Mutating a nanobody against an RNA recognition motif

Target, an RNA recognition motif (RRM): MVKIFVGGLRPDVSELDLVMYISLYAQVNTIKVVRDKVTKRCKGYAFLEMASQAEAEKAVSMLNGETFSGQVLNIKISEEPAPAPKPYVKASKPYENRRPRS

Starting nanobody (VHH): QVQLVESGGGMVQPGGSLRLSCAASGFTISGGDNSWVRRAPGKGPEWVSTISGKGGSTSYADSVKGRFTISRDNAKNTLYLQMNSLKPEDTALYYCATEEEYGGEPYYHWGQGTQVTVSS

The predicted pose of the binder on its target:
Amino acid sequence: MVKIFVGGLRPDVSELDLVMYISLYAQVNTIKVVRDKVTKRCKGYAFLEMASQAEAEKAVSMLNGETFSGQVLNIKISEEPAPAPKPYVKASKPYENRRPRS
Amino acid sequence: QVQLVESGGGMVQPGGSLRLSCAASGFTISGGDNSWVRRAPGKGPEWVSTISGKGGSTSYADSVKGRFTISRDNAKNTLYLQMNSLKPEDTALYYCATEEEYGGEPYYHWGQGTQVTVSS
Repeated sequence: MVKIFVGGLRPDVSELDLVMYISLYAQVNTIKVVRDKVTKRCKGYAFLEMASQAEAEKAVSMLNGETFSGQVLNIKISEEPAPAPKPYVKASKPYENRRPRS
Repeated sequence: QVQLVESGGGMVQPGGSLRLSCAASGFTISGGDNSWVRRAPGKGPEWVSTISGKGGSTSYADSVKGRFTISRDNAKNTLYLQMNSLKPEDTALYYCATEEEYGGEPYYHWGQGTQVTVSS
């Protein structure tokens, strides 16, 4: 899975509408629209997990700078944080501690 | 790891029936709304049906009302779509789409799809 950032979203965006639009061009696995906890309105961006690096690149290539619901999309590939490593030792040495690759 | 796997597609003659399954792993499917969406050749996705997470309320697109039935088996963590009286116009790749609440935040998961082909 490869994460992408999608900005330029209206406050009233729906997850299904966004996925339906992006899926015309690239395969999406998971979408998280970032919303205000009280109002539930979109803060202007979402994160998507794409099926592969190739699908993530296709989404950026085809959709970055395109218009969705009257606003211009800003799409870029995000570095996905590695899954938290299992506690294996008391890894207290800051410069030796490497995160596992996803 | 969150995963949705659709199955049950295939080739069927007009008037036939198929039952689609969507098996969820890595989260509990009944925690949010579950939907079927389809994509016909050369067209964009079309919403088909939704079952609500809590009350199990169902809704359908006009084009499938009376022919399709959405259901969920919470013990099997699986969403179903019973499709009866199939028409050539129902030919599409069918995706399940699920809403998950995790840490107080909604996440929306989208499967890979299962192909349904209705032709004589």

The site on the target comprised a helical face (Glu15, Leu16, Val19, Met20, Ser23, Leu24), a strand from Asn29 to Lys32, and loop residues including Gln27, Val28 and Lys37. The starting binder met it with CDR3 residues Glu105, Tyr107, Tyr108 and His109, and with framework residues Arg39, Pro45 and Trp110. Numbering is sequential along each chain and follows no antibody scheme. All structures and binding effects were computed, and none was measured.

Step 1 combined Tyr107Trp and Tyr108Gln in CDR3. In this variant, predicted recognition of the target was far poorer. Binder Tyr107 had rested on target Thr30 and Lys32, while binder Tyr108 had lain against target Glu15, Leu16 and Ile31, sharing a backbone hydrogen bond with Ile31. The variant could not be placed reliably, so its contacts were unknown. A polar glutamine may have suited that partly hydrophobic patch badly, but the tryptophan could also have contributed.

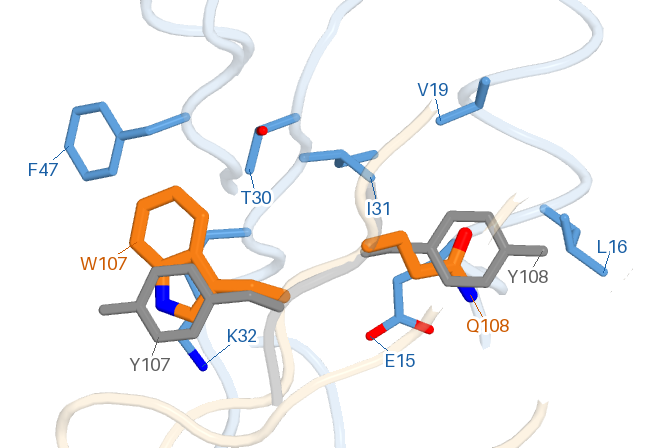
Tyr107Trp and Tyr108Gln overlaid on the earlier pose near target Glu15, Leu16, Thr30, Ile31 and Lys32, with old side chains gray, new ones orange and target residues blue. The close-ups each come from a single predicted structure, whose polar contacts are dashed; the text counts only contacts that most of the models share.

Step 2 introduced Tyr108Ile. With this mutation, binding was predicted to improve. Isoleucine kept the contacts with target Glu15 and Ile31 and the backbone hydrogen bond, but no longer reached Leu16. The binder shifted, and its Arg39 stopped packing against target Ser23. These losses did not explain the gain, though a smaller aliphatic side chain may have fitted more easily than the ring. This variant became the parent sequence, the basis for further mutations and comparisons.

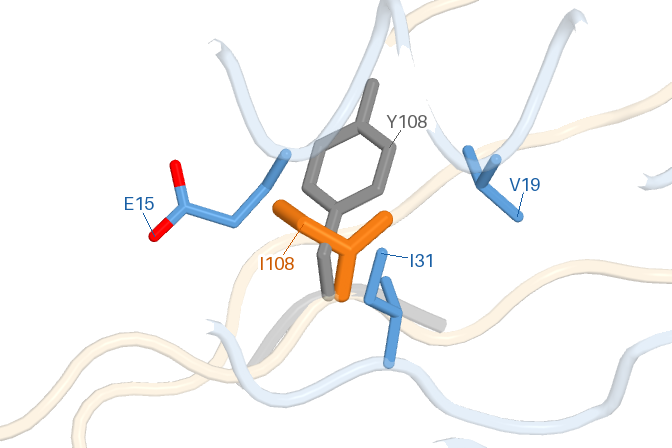
Tyr108Ile beside target Glu15, Val19 and Ile31, with the old binder overlaid on the new pose.

Step 3 paired Glu105Asp with Ile108Leu. The variant's predicted affinity rose far above that of the parent sequence. In an adjusted pose, binder Asp105 kept the salt bridge to target Lys32 and added one to Lys37. Binder Leu108 retained the isoleucine's contacts and also reached target Leu16 and Val19. Leucine branches farther from the backbone than isoleucine, which may have helped it fill the hydrophobic space between helix and strand. Neither mutation was tested alone, and both were carried forward.

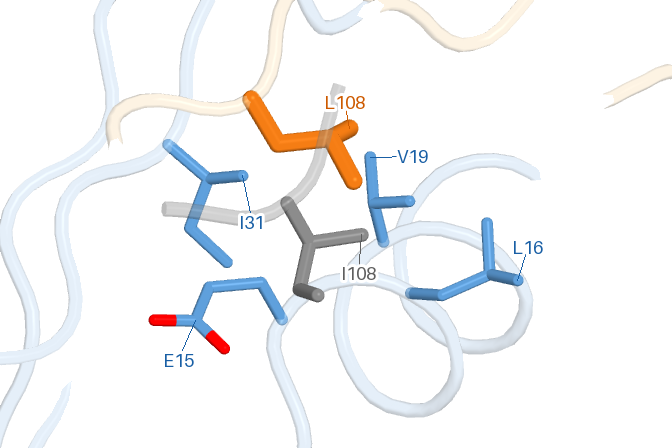
Ile108Leu among target Glu15, Leu16, Val19 and Ile31.

Step 4 made Thr28Lys and Asp33Asn in CDR1 and Gly103Asp in CDR3. Judged against the parent sequence, they conferred essentially no change in predicted binding. None of these positions held a stable contact before or after, which probably explained why the altered charges were tolerated. Binder Arg39 gained a hydrogen bond to the backbone of target Ser23 as the pose moved, without evident benefit. The mutations were not kept.

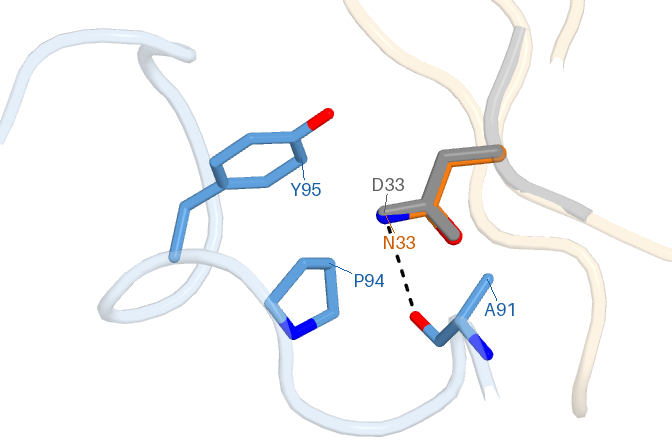
Asp33Asn with target Ala91, Pro94 and Tyr95, the old binder overlaid on the new pose.

Step 5 combined Gly104Gln and His109Tyr. In this variant, modelled recognition of the target was poorer. Binder Gln104 made a new contact with target Lys37. Binder Tyr109 still lay against target Thr30 but lacked the hydrogen bond that histidine had made to it. Losing that bond, or the flexibility of the glycine, may have outweighed the new contact. Both mutations were dropped.

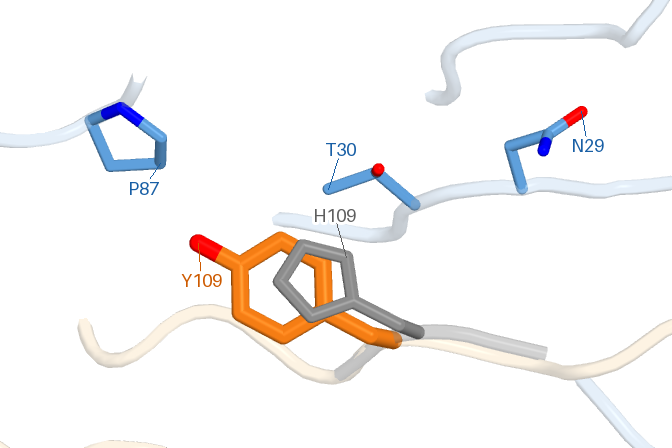
His109Tyr near target Asn29, Thr30 and Pro87.

Step 6 introduced Tyr102Lys. With this mutation, binding was expected to stay about the same. Binder Tyr102 had only grazed target Lys86 and Pro87, and the lysine found no lasting partner. Binder Gln112 also slipped away from target Gln27. Neither the ring nor that framework contact seemed to matter much, and the parent sequence was retained.

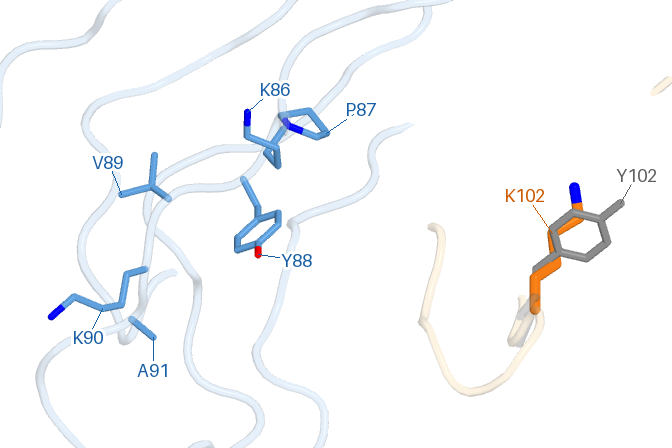
Tyr102Lys alongside the target segment from Lys86 to Ala91.

Step 7 paired Asp105Glu with Leu108Asp. The variant's computed affinity sank far below that of the parent sequence, and it was discarded. No dependable model of the complex emerged. Glutamate at binder position 105 had already supported a salt bridge to target Lys32, so Asp108 was the likelier cause. It would have put a charge where leucine had met the target's hydrophobic Leu16, Val19 and Ile31, next to the like charge of Glu15.

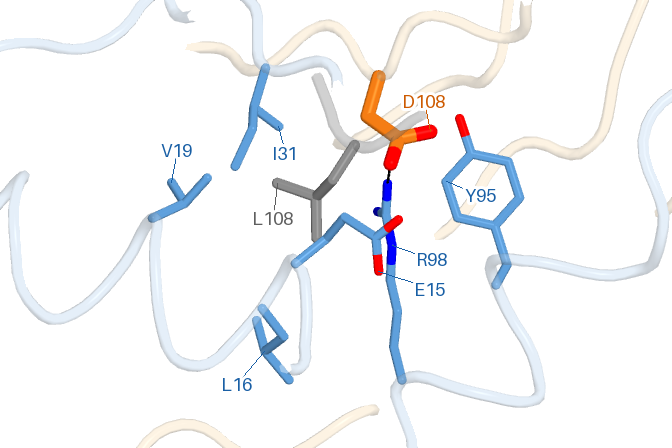
Leu108Asp with target Glu15, Leu16, Val19 and Ile31.

Step 8 made Asp33Ala and Tyr102Trp. Judged against the parent sequence, the pair conferred diminished binding in the prediction. Binder position 33 had no persistent contact in either form, and Trp102 lost the tyrosine's faint touch on target Lys86 and Pro87. The pose moved, but the contacts offered no clear explanation. Neither mutation was kept.

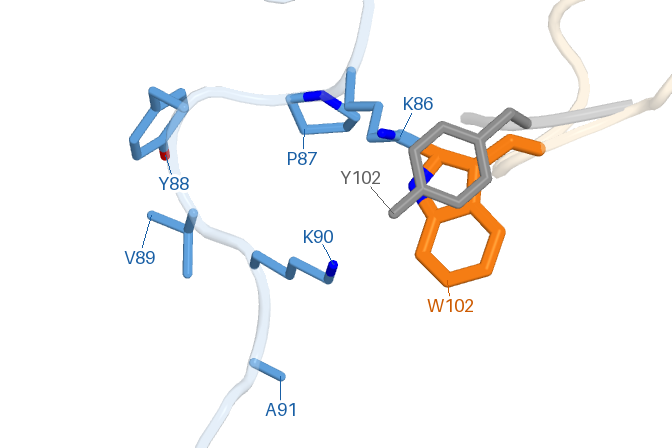
Tyr102Trp alongside target residues Lys86 to Ala91.

Step 9 combined Phe27Lys in CDR1 with Tyr107Trp. In this variant, predicted recognition was far poorer. Binder Trp107 lay on target Thr30 and Lys32 as the tyrosine had, binder position 27 stayed out of the interface, and binder Val37 gained a contact with target Leu16. Nothing in these contacts accounted for the loss. Phe27 often helps anchor CDR1 in nanobodies, so a lysine may have unsettled the loop, or the larger tryptophan may have fitted poorly. The variant was set aside.

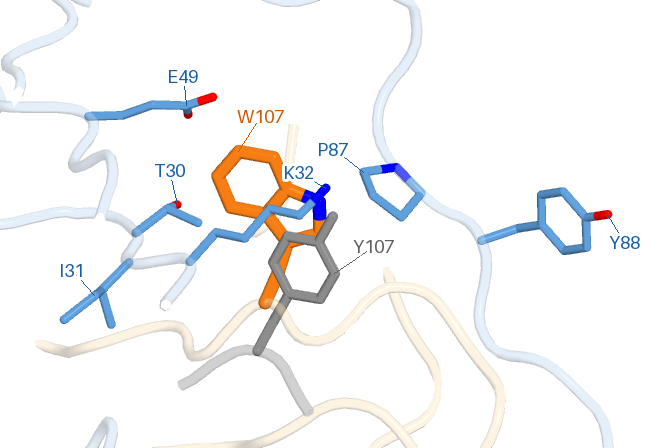
Tyr107Trp near target Thr30, Ile31, Lys32 and Glu49.

Step 10 introduced Gly26Gln, Thr28Ala and Pro106Leu. With these mutations, binding was predicted to improve. The two CDR1 positions made no regular contact before or after. Binder Pro106 had brushed target Glu15 and Lys32, and leucine brushed Ile31 as well. Replacing proline may have let CDR3 settle better along the target strand, but the contacts changed little and no mutation could be credited alone. All three entered the parent sequence.

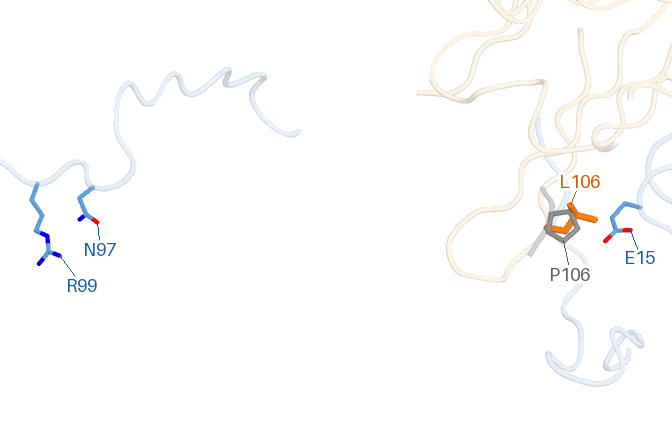
Pro106Leu with target Glu15, Asn97 and Arg99.

Step 11 paired two reversions, Gln26Gly and Leu108Tyr. The variant's predicted affinity fell far below that of the parent sequence. Binder position 26 remained out of contact. Binder Tyr108 kept its backbone hydrogen bond and its contact with target Glu15, but lost leucine's packing against Leu16, Val19 and Ile31. Binder Trp110 also left target Ser23, and binder Gly111 lost its backbone hydrogen bond to target Gln27. The bulky ring may have displaced this whole stretch. Neither reversion was kept.

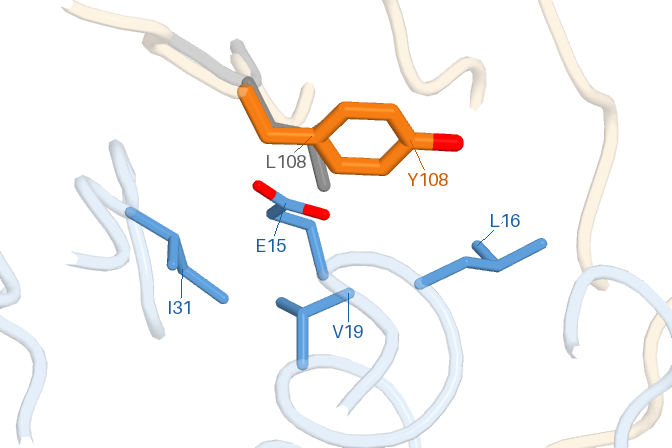
Leu108Tyr among target Glu15, Leu16, Val19 and Ile31, with the old binder overlaid on the new pose.

Step 12 made Gln26Gly and Glu101Tyr. Judged against the parent sequence, they conferred no appreciable change in computed binding and were not adopted. Neither position engaged the target consistently, before or after. This suggested that binder Gln26 was dispensable, and that Leu108Tyr had driven the loss in step 11.

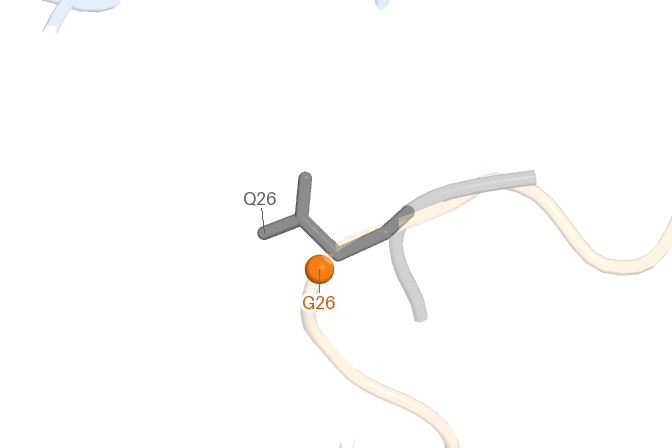
Gln26Gly, with no target residue near enough to be drawn.

Step 13 tested Asp105Gly alone. In this variant, predicted recognition of the target was intact. The binder lost its salt bridges to target Lys32 and Lys37, and glycine only skimmed Lys32. Those bridges apparently gave little net benefit, perhaps because exposed charges are already well solvated by water, or because a more flexible loop compensated. The parent sequence kept Asp105.

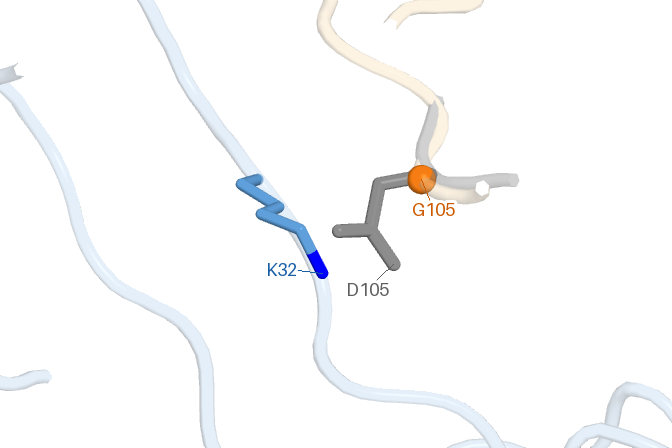
Asp105Gly beside target Lys32, with the old binder overlaid on the new pose.

Step 14 introduced Ala97Gly, Asp105Asn and Leu106Phe. With these mutations, binding was expected to weaken. Binder Gly97 lost alanine's slight contact with target Leu16, and binder Asn105 traded the salt bridges for a hydrogen bond to target Lys32. Binder Phe106 settled against target Glu15, and binder Glu100 gained a salt bridge to target Lys86. Since step 13 had tolerated losing the charge at 105, the mutations at 97 and 106 seemed likelier causes, though neither was isolated. The variant was dropped.

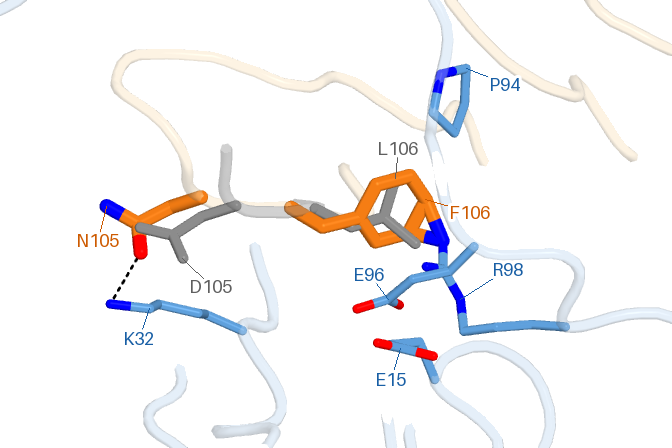
Leu106Phe and Asp105Asn near target Glu15 and Lys32, with the old binder overlaid on the new pose.

Step 15 paired Gly103Pro with Leu108Phe. The variant's modelled affinity sank below that of the parent sequence. Binder Phe108 kept the backbone hydrogen bond and the contacts with the target helix, but no longer packed against target Ile31. Binder position 103 exchanged a marginal contact with target Lys37 for one with Lys93. Binder Leu106 moved onto target Glu15, while binder Asp105 lost its packing against target Lys32 and its bridge to Lys37. Either the ring or the rigid proline could have rearranged the loop, and neither was kept.

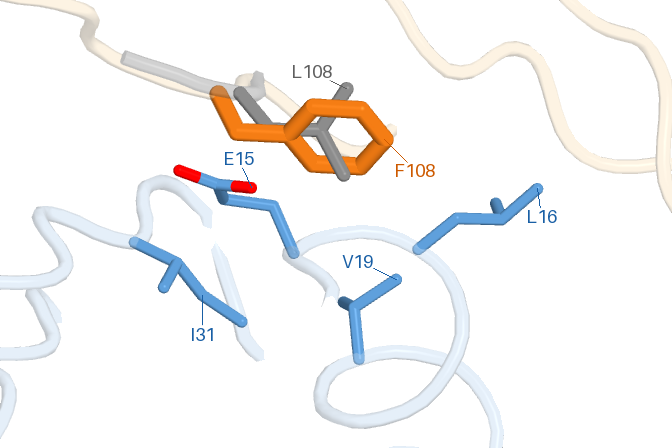
Leu108Phe among target Glu15, Leu16, Val19 and Ile31, with the old binder overlaid on the new pose.

Step 16 tested Leu108Phe alone. Judged against the parent sequence, it conferred greatly diminished binding in the prediction and was rejected. Packing against target Ile31 was again lost despite the surviving backbone hydrogen bond, and binder Trp110 lost contact with target Val28. Hydrophobicity alone thus seemed insufficient, as the flat ring did not fit against helix and strand together. The contacts did not explain why the loss had been smaller alongside Gly103Pro.

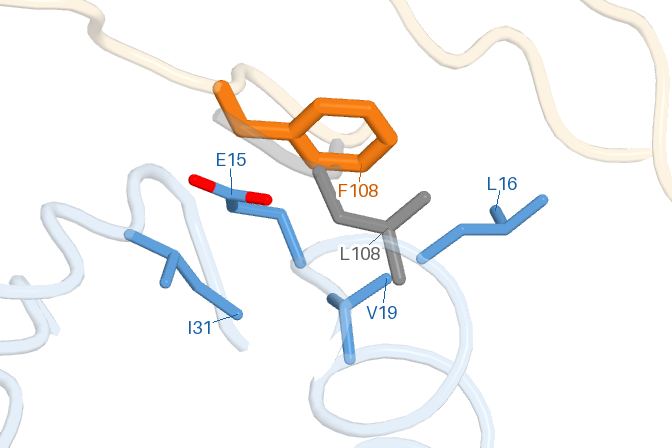
Leu108Phe with target Glu15, Leu16, Val19 and Ile31.

Step 17 combined Asp105Trp, Tyr107Asn and Leu108Ser. In this variant, predicted recognition was far poorer. No trustworthy pose was found, so the new contacts could not be read. Small polar residues had replaced both the ring lying on target Thr30 and Lys32 and the leucine in the hydrophobic patch, which probably removed much of the CDR3 packing. The tryptophan's share was unknown, and the parent sequence stood.

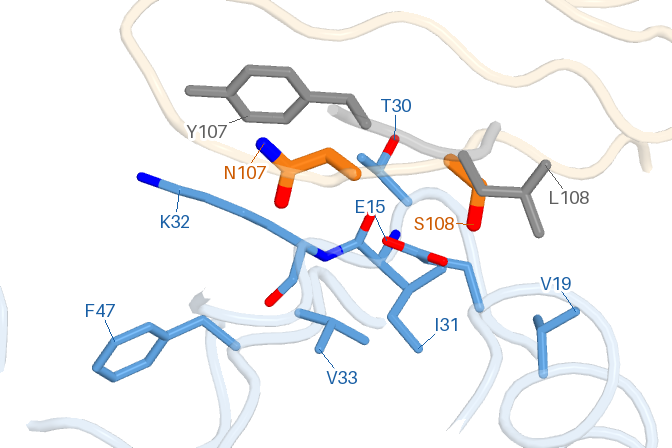
Leu108Ser and Tyr107Asn overlaid on the earlier pose near target Glu15, Val19, Thr30, Ile31 and Lys32.

Step 18 introduced Tyr107Trp and Leu108Ile. With this pair, binding was predicted to weaken. Binder Trp107 kept the tyrosine's contacts with target Thr30 and Lys32 and added none. Binder Ile108 held target Glu15 and Ile31 but lost Leu16 and Val19, the contacts leucine had gained in step 3. That shorter reach was a plausible cause, although the tryptophan could not be excluded. Both mutations were dropped.

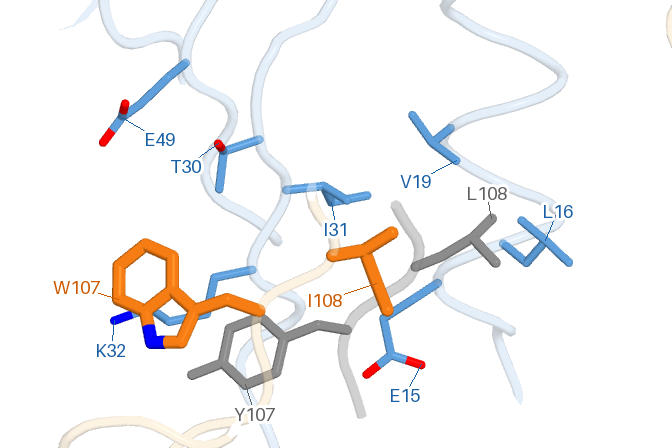
Leu108Ile and Tyr107Trp with target Glu15, Leu16, Val19, Thr30, Ile31 and Lys32.

The best design was the one from step 10, carrying Gly26Gln, Thr28Ala, Glu105Asp, Pro106Leu and Tyr108Leu. It was predicted to bind far better than the starting nanobody, with a confidently modelled interface.

Final sequence: QVQLVESGGGMVQPGGSLRLSCAASQFAISGGDNSWVRRAPGKGPEWVSTISGKGGSTSYADSVKGRFTISRDNAKNTLYLQMNSLKPEDTALYYCATEEEYGGDLYLHWGQGTQVTVSS

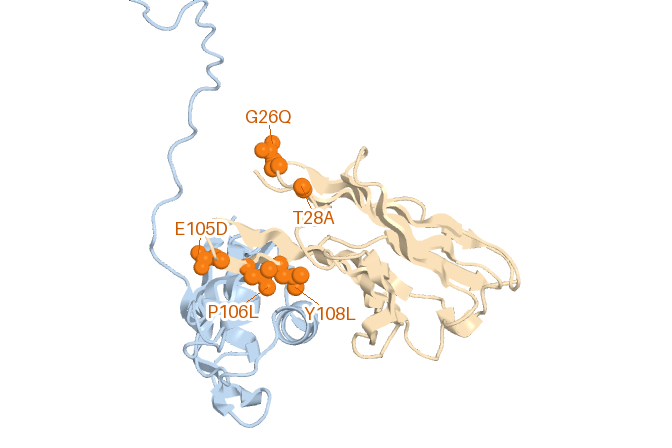
The whole final complex, with the target pale blue, the binder pale orange and side chains that differ from the start as orange spheres.

Overall, the predictions favored a binder that paired its backbone with the target strand while covering the neighboring helix. Binder Leu108, Trp110 and Gly111 used their backbones to hydrogen bond with target Ile31, Asn29 and Gln27, respectively. Binder Trp110 also lay against target Val19, Met20, Ser23 and Val28, and the binder's Val37, Arg39 and Pro45 together covered target Met20, Ser23 and Leu24. These framework residues were never varied.

The clearest preference was at binder position 108, for a leucine that reached target Leu16, Val19 and Ile31 at once. Beside it, the predictions favored keeping Tyr107 over target Thr30 and Lys32, a hydrogen-bonding His109, and possibly Leu106, although that evidence came from combined mutations. Binder Asp105 complemented the target's lysines, but glycine served about as well. The choices to avoid were aromatic rings at 108 and, less certainly, polar or charged residues there and tryptophan at 107.